# Designing a minibinder for a ChsH2 OB-fold protein

The target is a ChsH2 C-terminal OB-fold domain-containing protein from Actinomycetes.

Target sequence: MSLPVPRTTDPDSAEFWAGAARGELLVAIGQDGTPVHPPRVTGVNTPVRWVRAEGTARLHTWTVARHTVDPAFPAPYTVVLVELDDHPGVRFAGHLPGTPELYAGMPMRVRFTDRDGTVVPQWIPA

Starting binder: MSRKEEKKVNKELLKAFAYMFGLSKEILKKMIEAVDKDDDFEFHADPDDDPDSFPVFAIEAYLDED

In silico complex, binder last:
């Protein structure tokens, strides 16, 4: 069974995925110095700069799944939402197997995982 | 946070999950249906969470897959 992988060719996010392939967590920063997240970098929008984030975050929200819908993600598992330490308001989803003990504000760290040829950032307890 | 607000945030989290991990639109729809039925998902959040300030990566990109 092949793993589902994200679509990495969307023009708005292509730089993000190129960064992930290099082991870098990139964030689009607008000209006013605040993040453009989700990135919108095409069309007539103001140009963005892509900057490397530290890759540390705090656990914001999570949901525990009790049934398997996609066999690549067998239940139970936990979908997490983390907020970057160095870019407030910038949040990413992650996946943890099982039902680990979590708490709001828990330190998290990015790890880059090759999923069937695509490098995906994943979030683990620090 | 009200139950309606919890479902809204849970669905946004599941949309971000589906985008980041390449889950199909059909799989995401099933997960959303389960949340609406109070089934399969146990949601947890910061008690001070503001569901209207929930800028997660990829919501618009996922919708463009329609």
């Amino acid at each position: 069974m092949s793993l589902p992988v994200p679509r990495t060719t969307d023009p708005d996010s292509a730089e993000f995925w190129a960064g992930a392939a290099r082991g870098e967590l990139l964030v689009a920063i607008g000209q006013d110095g605040t993040p453009v997240h989700p990135p919108r970098v095409t069309g007539v929008n103001t140009p963005v700069r892509w900057v490397r984030a530290e890759g540390t975050a705090r656990l914001h929200t999570w949901t525990v799944a009790r049934h398997t819908v996609d066999p690549a993600f067998p239940a139970p598992y936990t979908v997490v939402l983390v907020e970057l330490d160095d870019h407030p308001g910038v949040r990413f989803a992650g996946h943890l197997p099982g039902t680990p003990e979590l708490y709001a504000g828990m330190p998290m760290r990015v790890r880059f995982t090759d999923r069937d040829g695509t490098v995906v950032p994943q979030w683990i307890p620090a | 946070m009200s139950r309606k607000e919890e479902k809204k945030v849970n669905k946004e989290l599941l949309k971000a999950f589906a985008y980041m991990f390449g889950l199909s639109k059909e799989i995401l729809k099933k997960m959303i249906e389960a949340v609406d039925k109070d089934d399969d998902f146990e949601f947890h959040a910061d008690p001070d969470d503001d569901p209207d300030s929930f800028p997660v990566f990829a919501i618009e990109a996922y919708l463009d897959e329609d």

All structures and binding outcomes here are computed predictions rather than measurements.

## Round 1: F17M+E42F+P55Q

With F17M+E42F+P55Q, the binder is predicted to bind far more weakly than the starting design, which remains the reference (the best design so far). In the binder's first helix, Met17 keeps most of the old ring's partners but misses target Phe73. On its strand, Phe42 cannot replace glutamate's salt bridge to target Arg66, while Gln55 only grazes target Arg91. Any of these losses could contribute.

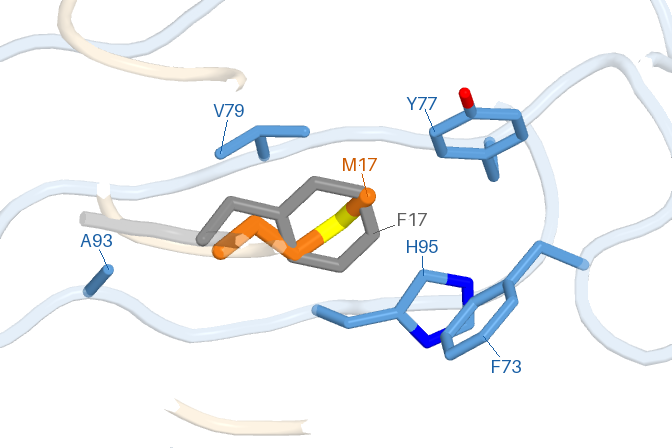
F17M, with the old side chain in gray, the new one in orange, and target residues including Phe73, Tyr77 and His95 in blue. Here and below, any dashes link polar atoms that lie close in one sampled model; the description keeps to bonds found in a majority of the models.

## Round 2: F54A+P55R+E65D

Carrying F54A+P55R+E65D, the binder forms a modelled interaction about as strong as that of the reference, which stays. Its Ala54 leaves target His60 for Gly89 and Arg91, and its Arg55 makes backbone hydrogen bonds to the same pair. The shorter Asp65 loses a salt bridge to target Arg7, so gains and losses may cancel.

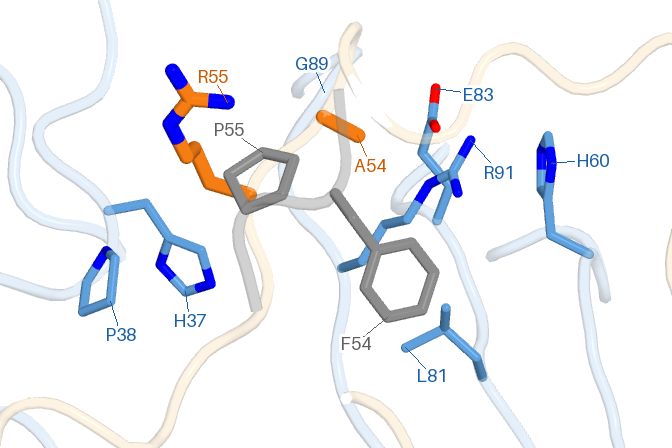
P55R and F54A beside target His37, His60, Gly89 and Arg91.

## Round 3: F21D+I27T+S53D

F21D+I27T+S53D is expected to give a stronger binder, and all three changes enter the reference. Binder Phe21 lies against a partly polar patch that includes target His95, Arg115 and Gln122. Aspartate plausibly suits it better, hydrogen bonding to the histidine and glutamine and pairing with the arginine's charge. Meanwhile, Thr27 keeps target Val69 but releases Asp70, and Asp53 has no lasting contact. No change is tested alone, so the credit stays with the set.

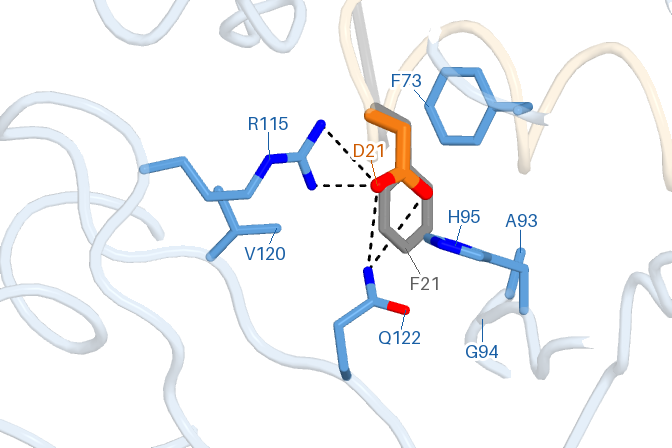
F21D among target Phe73, His95, Arg115 and Gln122.

## Round 4: H44Y+D46P+P55R

Under H44Y+D46P+P55R, predicted affinity goes down. Binder Tyr44 preserves the backbone pairing with target Trp62 and also reaches Val64. However, Pro46 gives up target His60, Arg55 makes only glancing contacts, and binder Phe43 loses target Trp62 and Thr63. A rigid proline just past the strand may disturb its fit.

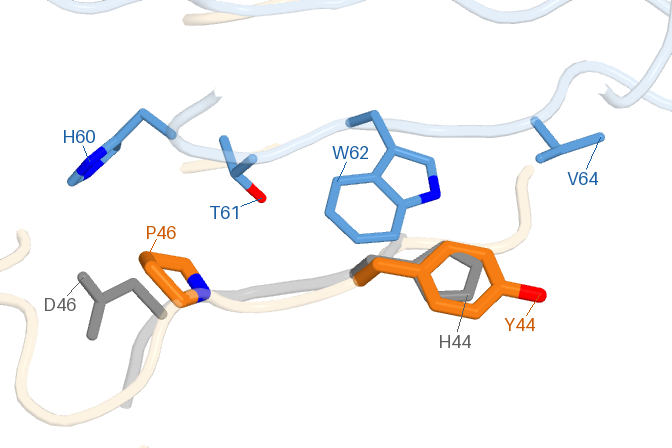
H44Y and D46P along target His60, Thr61, Trp62 and Val64.

## Round 5: D39L+D40G

The D39L+D40G binder is computed to bind more weakly than the reference. Its Leu39 hardly reaches target His67, so the new hydrophobic group probably gains little burial. Gly40 retains the backbone hydrogen bond to target Arg66 but has no side chain to rest on His67.

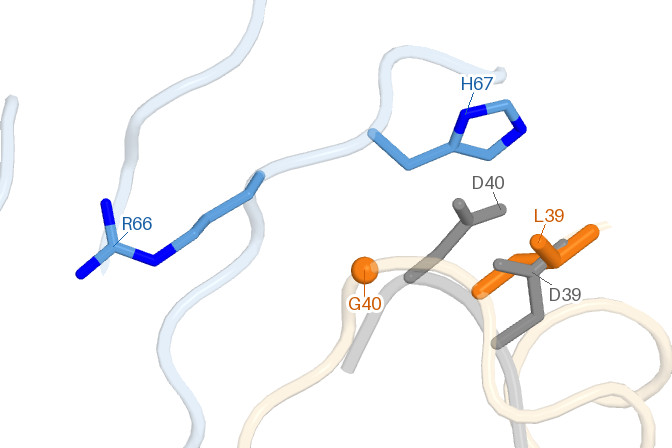
D40G and D39L near target Arg66 and His67.

## Round 6: D40G+A61E

Carrying D40G+A61E, the binder forms a far stronger predicted interaction and becomes the reference. Gly40 again keeps only its backbone bond to target Arg66. In the binder's third helix, Glu61 forms a salt bridge with target Arg7, which alanine scarcely reaches. Binder Met31 and Phe41 also settle onto target Val69, and binder Val56 onto target Leu81. Since D40G also appears in the unsuccessful round 5, the salt bridge is a tempting explanation, but Leu39 could be masking a benefit from glycine there.

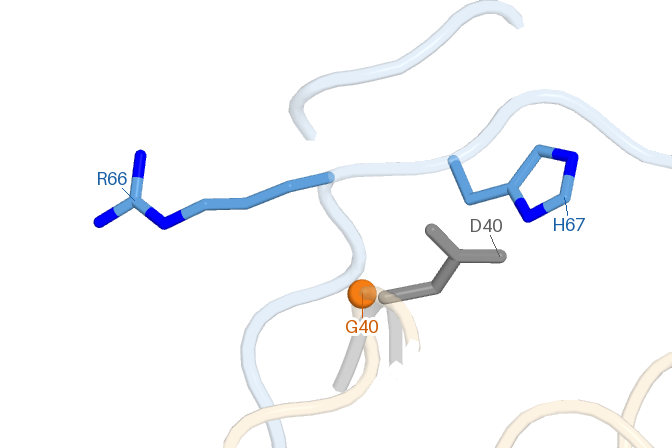
D40G beside target Arg66 and His67.

## Round 7: F17Y+L63K

F17Y+L63K is predicted to make a far weaker binder. Tyr17 brings a hydroxyl into a largely hydrophobic site and, like methionine in round 1, loses target Phe73. Binder Lys63 places a positive charge near target Arg40. Poorer packing and repulsion are both plausible causes.

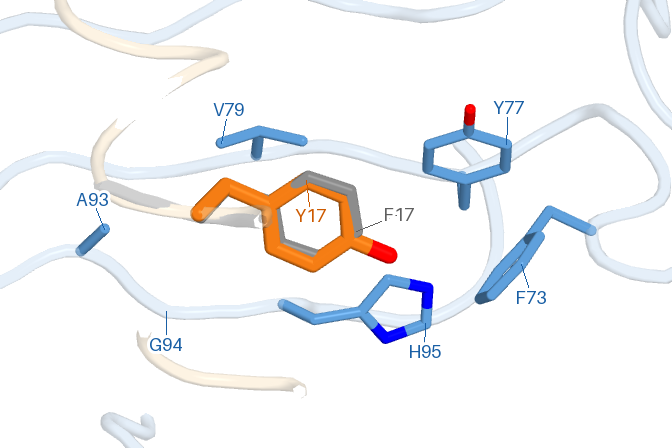
F17Y among target Phe73, Tyr77, Val79 and His95.

## Round 8: E42K+F57I

Under E42K+F57I, computed affinity falls sharply. Reversing the charge at binder position 42 preserves backbone pairing with target Val64 but removes the salt bridge to Arg66. In the binder's long loop, Ile57 contacts target His37, Pro38 and Pro39 but loses Phe16 and Phe92, aromatic partners that may need a larger side chain.

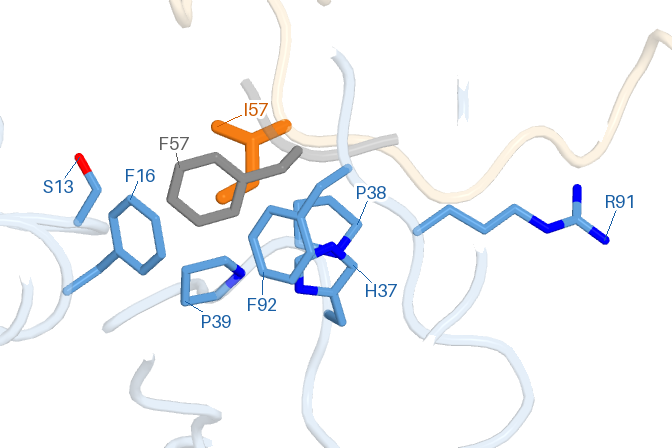
F57I near target Phe16, His37, Pro39 and Phe92.

## Round 9: D21A+G40R+A58E

With D21A+G40R+A58E, the binder is modelled to bind far more weakly. Its Ala21 still touches target Phe73 but loses the polar network with His95, Arg115 and Gln122. Binder Glu58 drops a backbone hydrogen bond to target Arg40. The binder's own new Arg40 lies against target Arg66 and His67, apparently without compensating.

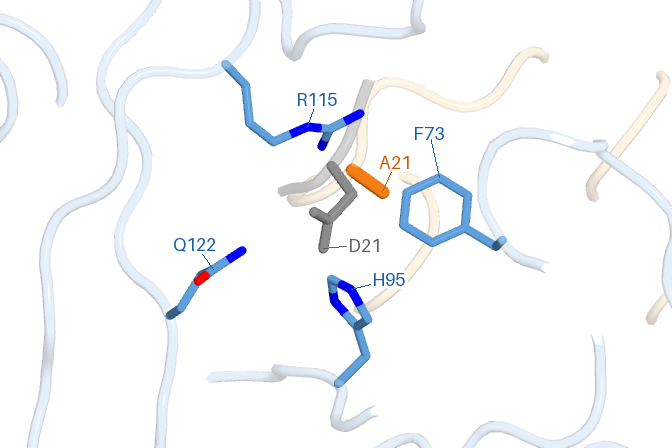
D21A facing target Phe73, His95, Arg115 and Gln122.

## Round 10: E42A+H44M+V56L

Carrying E42A+H44M+V56L, the binder forms a much weaker predicted interaction. Its Met44 and Leu56 preserve the contacts with target Trp62 and Leu81, respectively. Ala42 loses the salt bridge and packing with target Arg66. That echoes rounds 1 and 8 and suggests that the glutamate matters, although each test includes other changes.

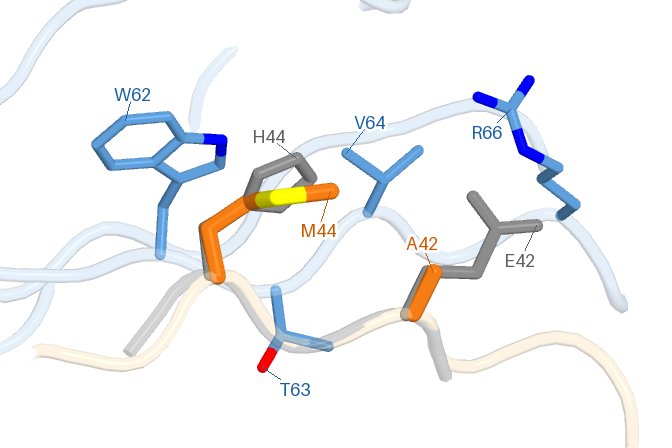
E42A and H44M along target Trp62, Thr63, Val64 and Arg66.

## Round 11: D46G+F54Y

D46G+F54Y is expected to yield a far weaker binder. Gly46 trades packing against target His60 for backbone hydrogen bonds to His60 and Thr61, while Tyr54 stays on target Leu81. These contacts do not explain the drop.

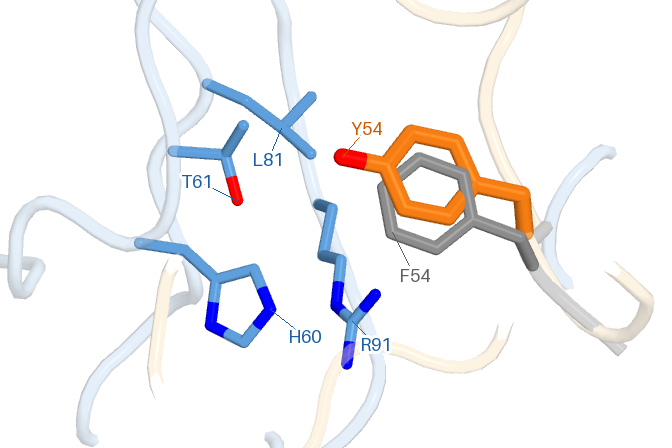
F54Y near target His60, Thr61, Leu81 and Arg91.

## Round 12: D46S+F57Y+E61A

Under D46S+F57Y+E61A, modelled affinity drops steeply. Binder Ser46 still rests on target His60, and Tyr57 keeps the old ring's partners while adding target Ser13. The clearest loss at a changed position is the salt bridge from binder Glu61 to target Arg7, consistent with a role for it in round 6.

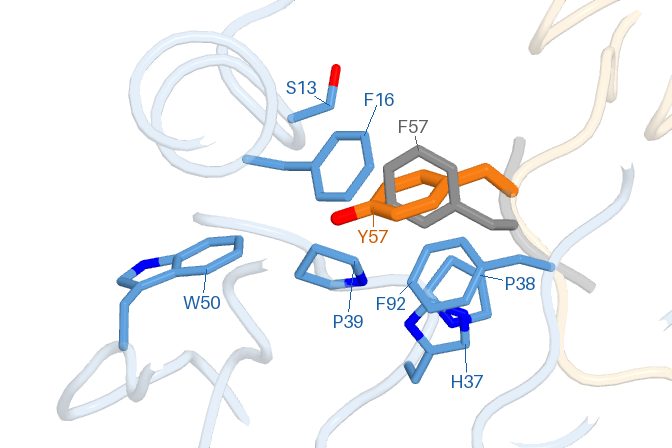
F57Y among target Ser13, Phe16, His37, Pro39 and Phe92.

## Round 13: G40D+D49A+E60P

The G40D+D49A+E60P binder is predicted to bind far more weakly. Its Asp40 regains target His67, but Ala49 loses a hydrogen bond to target His60 and a salt bridge to Arg91. Pro60 removes the binder's salt bridge to target Arg40. Leaving both arginines without these acidic partners is probably costly.

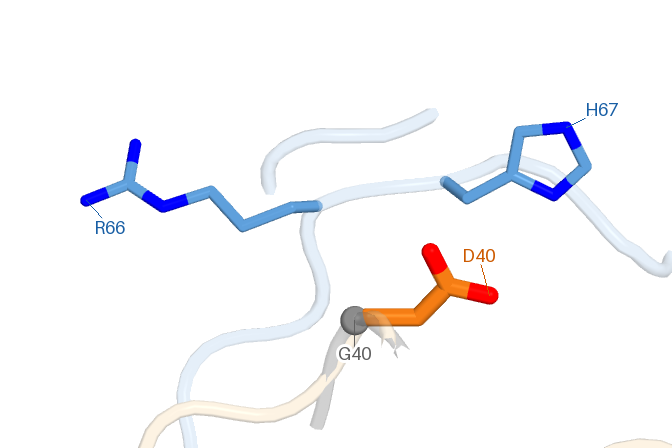
G40D next to target Arg66 and His67.

## Round 14: T27H+V56E

With T27H+V56E, the computed interaction is far weaker than the reference's. Binder His27 shifts from target Val69 to Asp70 and Phe73. Glu56 abandons target Leu81, a hydrophobic partner likely ill suited to a charge. Binder Tyr19 also loses target Trp17, so the damage may extend beyond the changed sites.

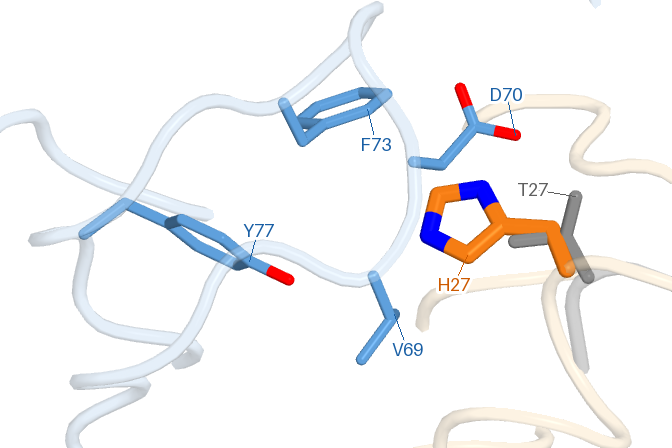
T27H beside target Val69, Asp70, Phe73 and Tyr77.

## Round 15: A16I+D21E+E60Y

A16I+D21E+E60Y gives what is predicted to be a much weaker binder. Ile16 gains packing against target Ala93, and the longer Glu21 retains aspartate's polar bonds while losing target Phe73. Tyr60 forfeits the salt bridge to target Arg40, a possible cause shared with round 13.

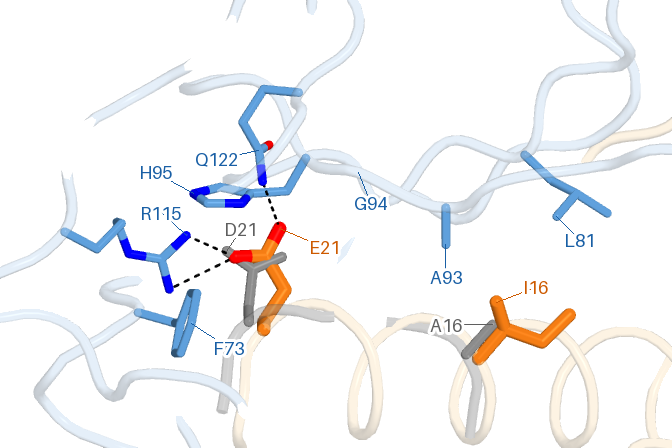
D21E and A16I near target Ala93, His95, Arg115 and Gln122.

## Round 16: F17M+E61P

Under F17M+E61P, expected affinity goes down sharply. This time binder Met17 holds target Phe73 but misses Tyr77, suggesting that methionine cannot span the site as phenylalanine does. Pro61 removes the salt bridge to target Arg7 and may also strain the binder's third helix.

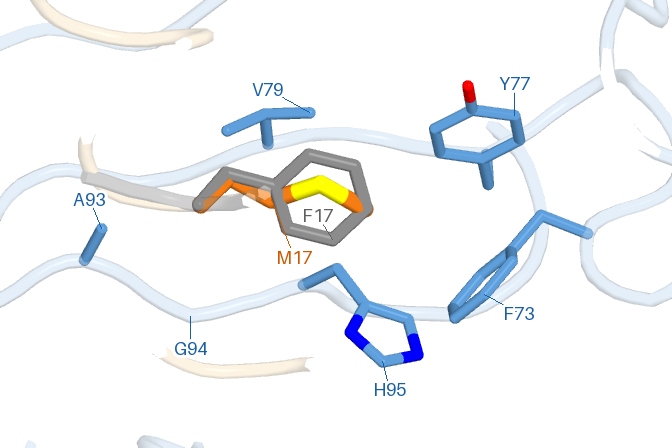
F17M among target Phe73, Tyr77, Val79 and His95.

## Round 17: G40D+F57Y

With G40D+F57Y, the binder is computed to bind far more weakly. Its Asp40 recovers target His67, but its Phe41 loses target Val69, as in round 13. Tyr57 leaves the site lined by target Phe16 and Phe92 for Pro38 and the backbone of Arg91. Tyrosine stays in that site in round 12, so the hydroxyl alone may not explain the move.

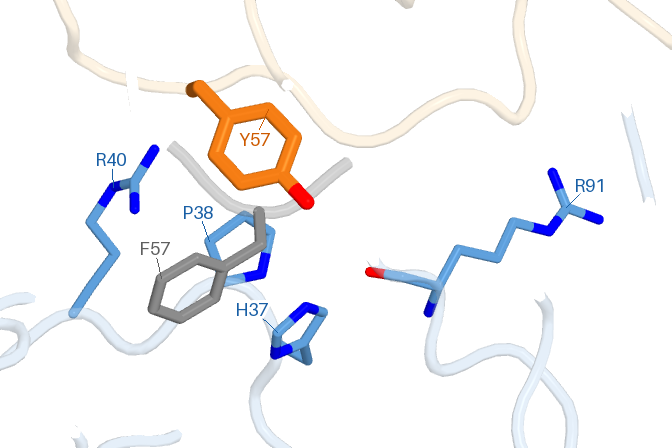
F57Y, with the old binder overlaid on the new pose, near target His37, Pro38, Arg40 and Arg91.

## Round 18: L23Y+D46N+E60A

Carrying L23Y+D46N+E60A, the binder forms a far weaker modelled interaction. Its Tyr23 adds contact with target Pro4, and its Asn46 gains hydrogen bonds to target His60. Ala60, however, cannot form the salt bridge to target Arg40, a loss that may outweigh those additions.

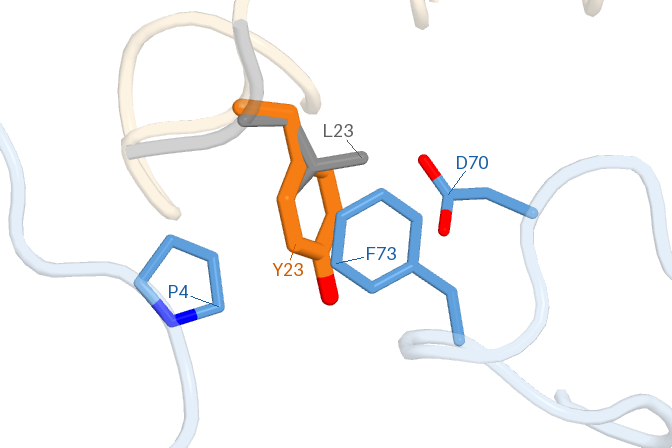
L23Y beside target Pro4, Asp70 and Phe73.

## The final design

The best design comes from round 6. It carries F21D+I27T+D40G+S53D+A61E and is predicted to bind far more strongly than the start, with a confidently modelled interface.

Final binder: MSRKEEKKVNKELLKAFAYMDGLSKETLKKMIEAVDKDDGFEFHADPDDDPDDFPVFAIEEYLDED

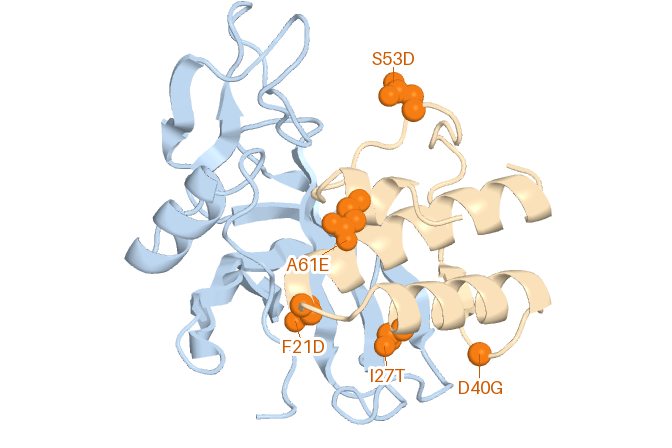
The final complex, with the target in pale blue, the binder in pale orange, and side chains that differ from the start as orange spheres.

## What this target wants

The predictions favor acidic binder side chains facing the target's arginines: Asp21 with Arg115, Glu42 with Arg66, Asp49 with Arg91, Glu60 with Arg40, and Glu61 with Arg7. Every variant that removes one of these charges fares far worse, though always alongside other changes, so each individual role is an inference.

They also favor well-fitted hydrophobic groups. Binder Phe17 spans target Phe73 and Tyr77, binder Phe57 meets target Phe16 and Phe92, and binder Leu13 and Val56 cover target Leu81. Binder Tyr19 and Met20, never varied, lie against target Trp17. Along the binder's strand and the loop before it, Gly40, Glu42 and His44 bond to the backbone of target Arg66, Val64 and Trp62.

The changes to avoid, on these predictions, are neutralizing or reversing those acids, placing a positive charge near target Arg40, putting a charge at binder position 56, and replacing binder Phe17 or Phe57, even with tyrosine. Extra contacts elsewhere rescue none of the designs that do so.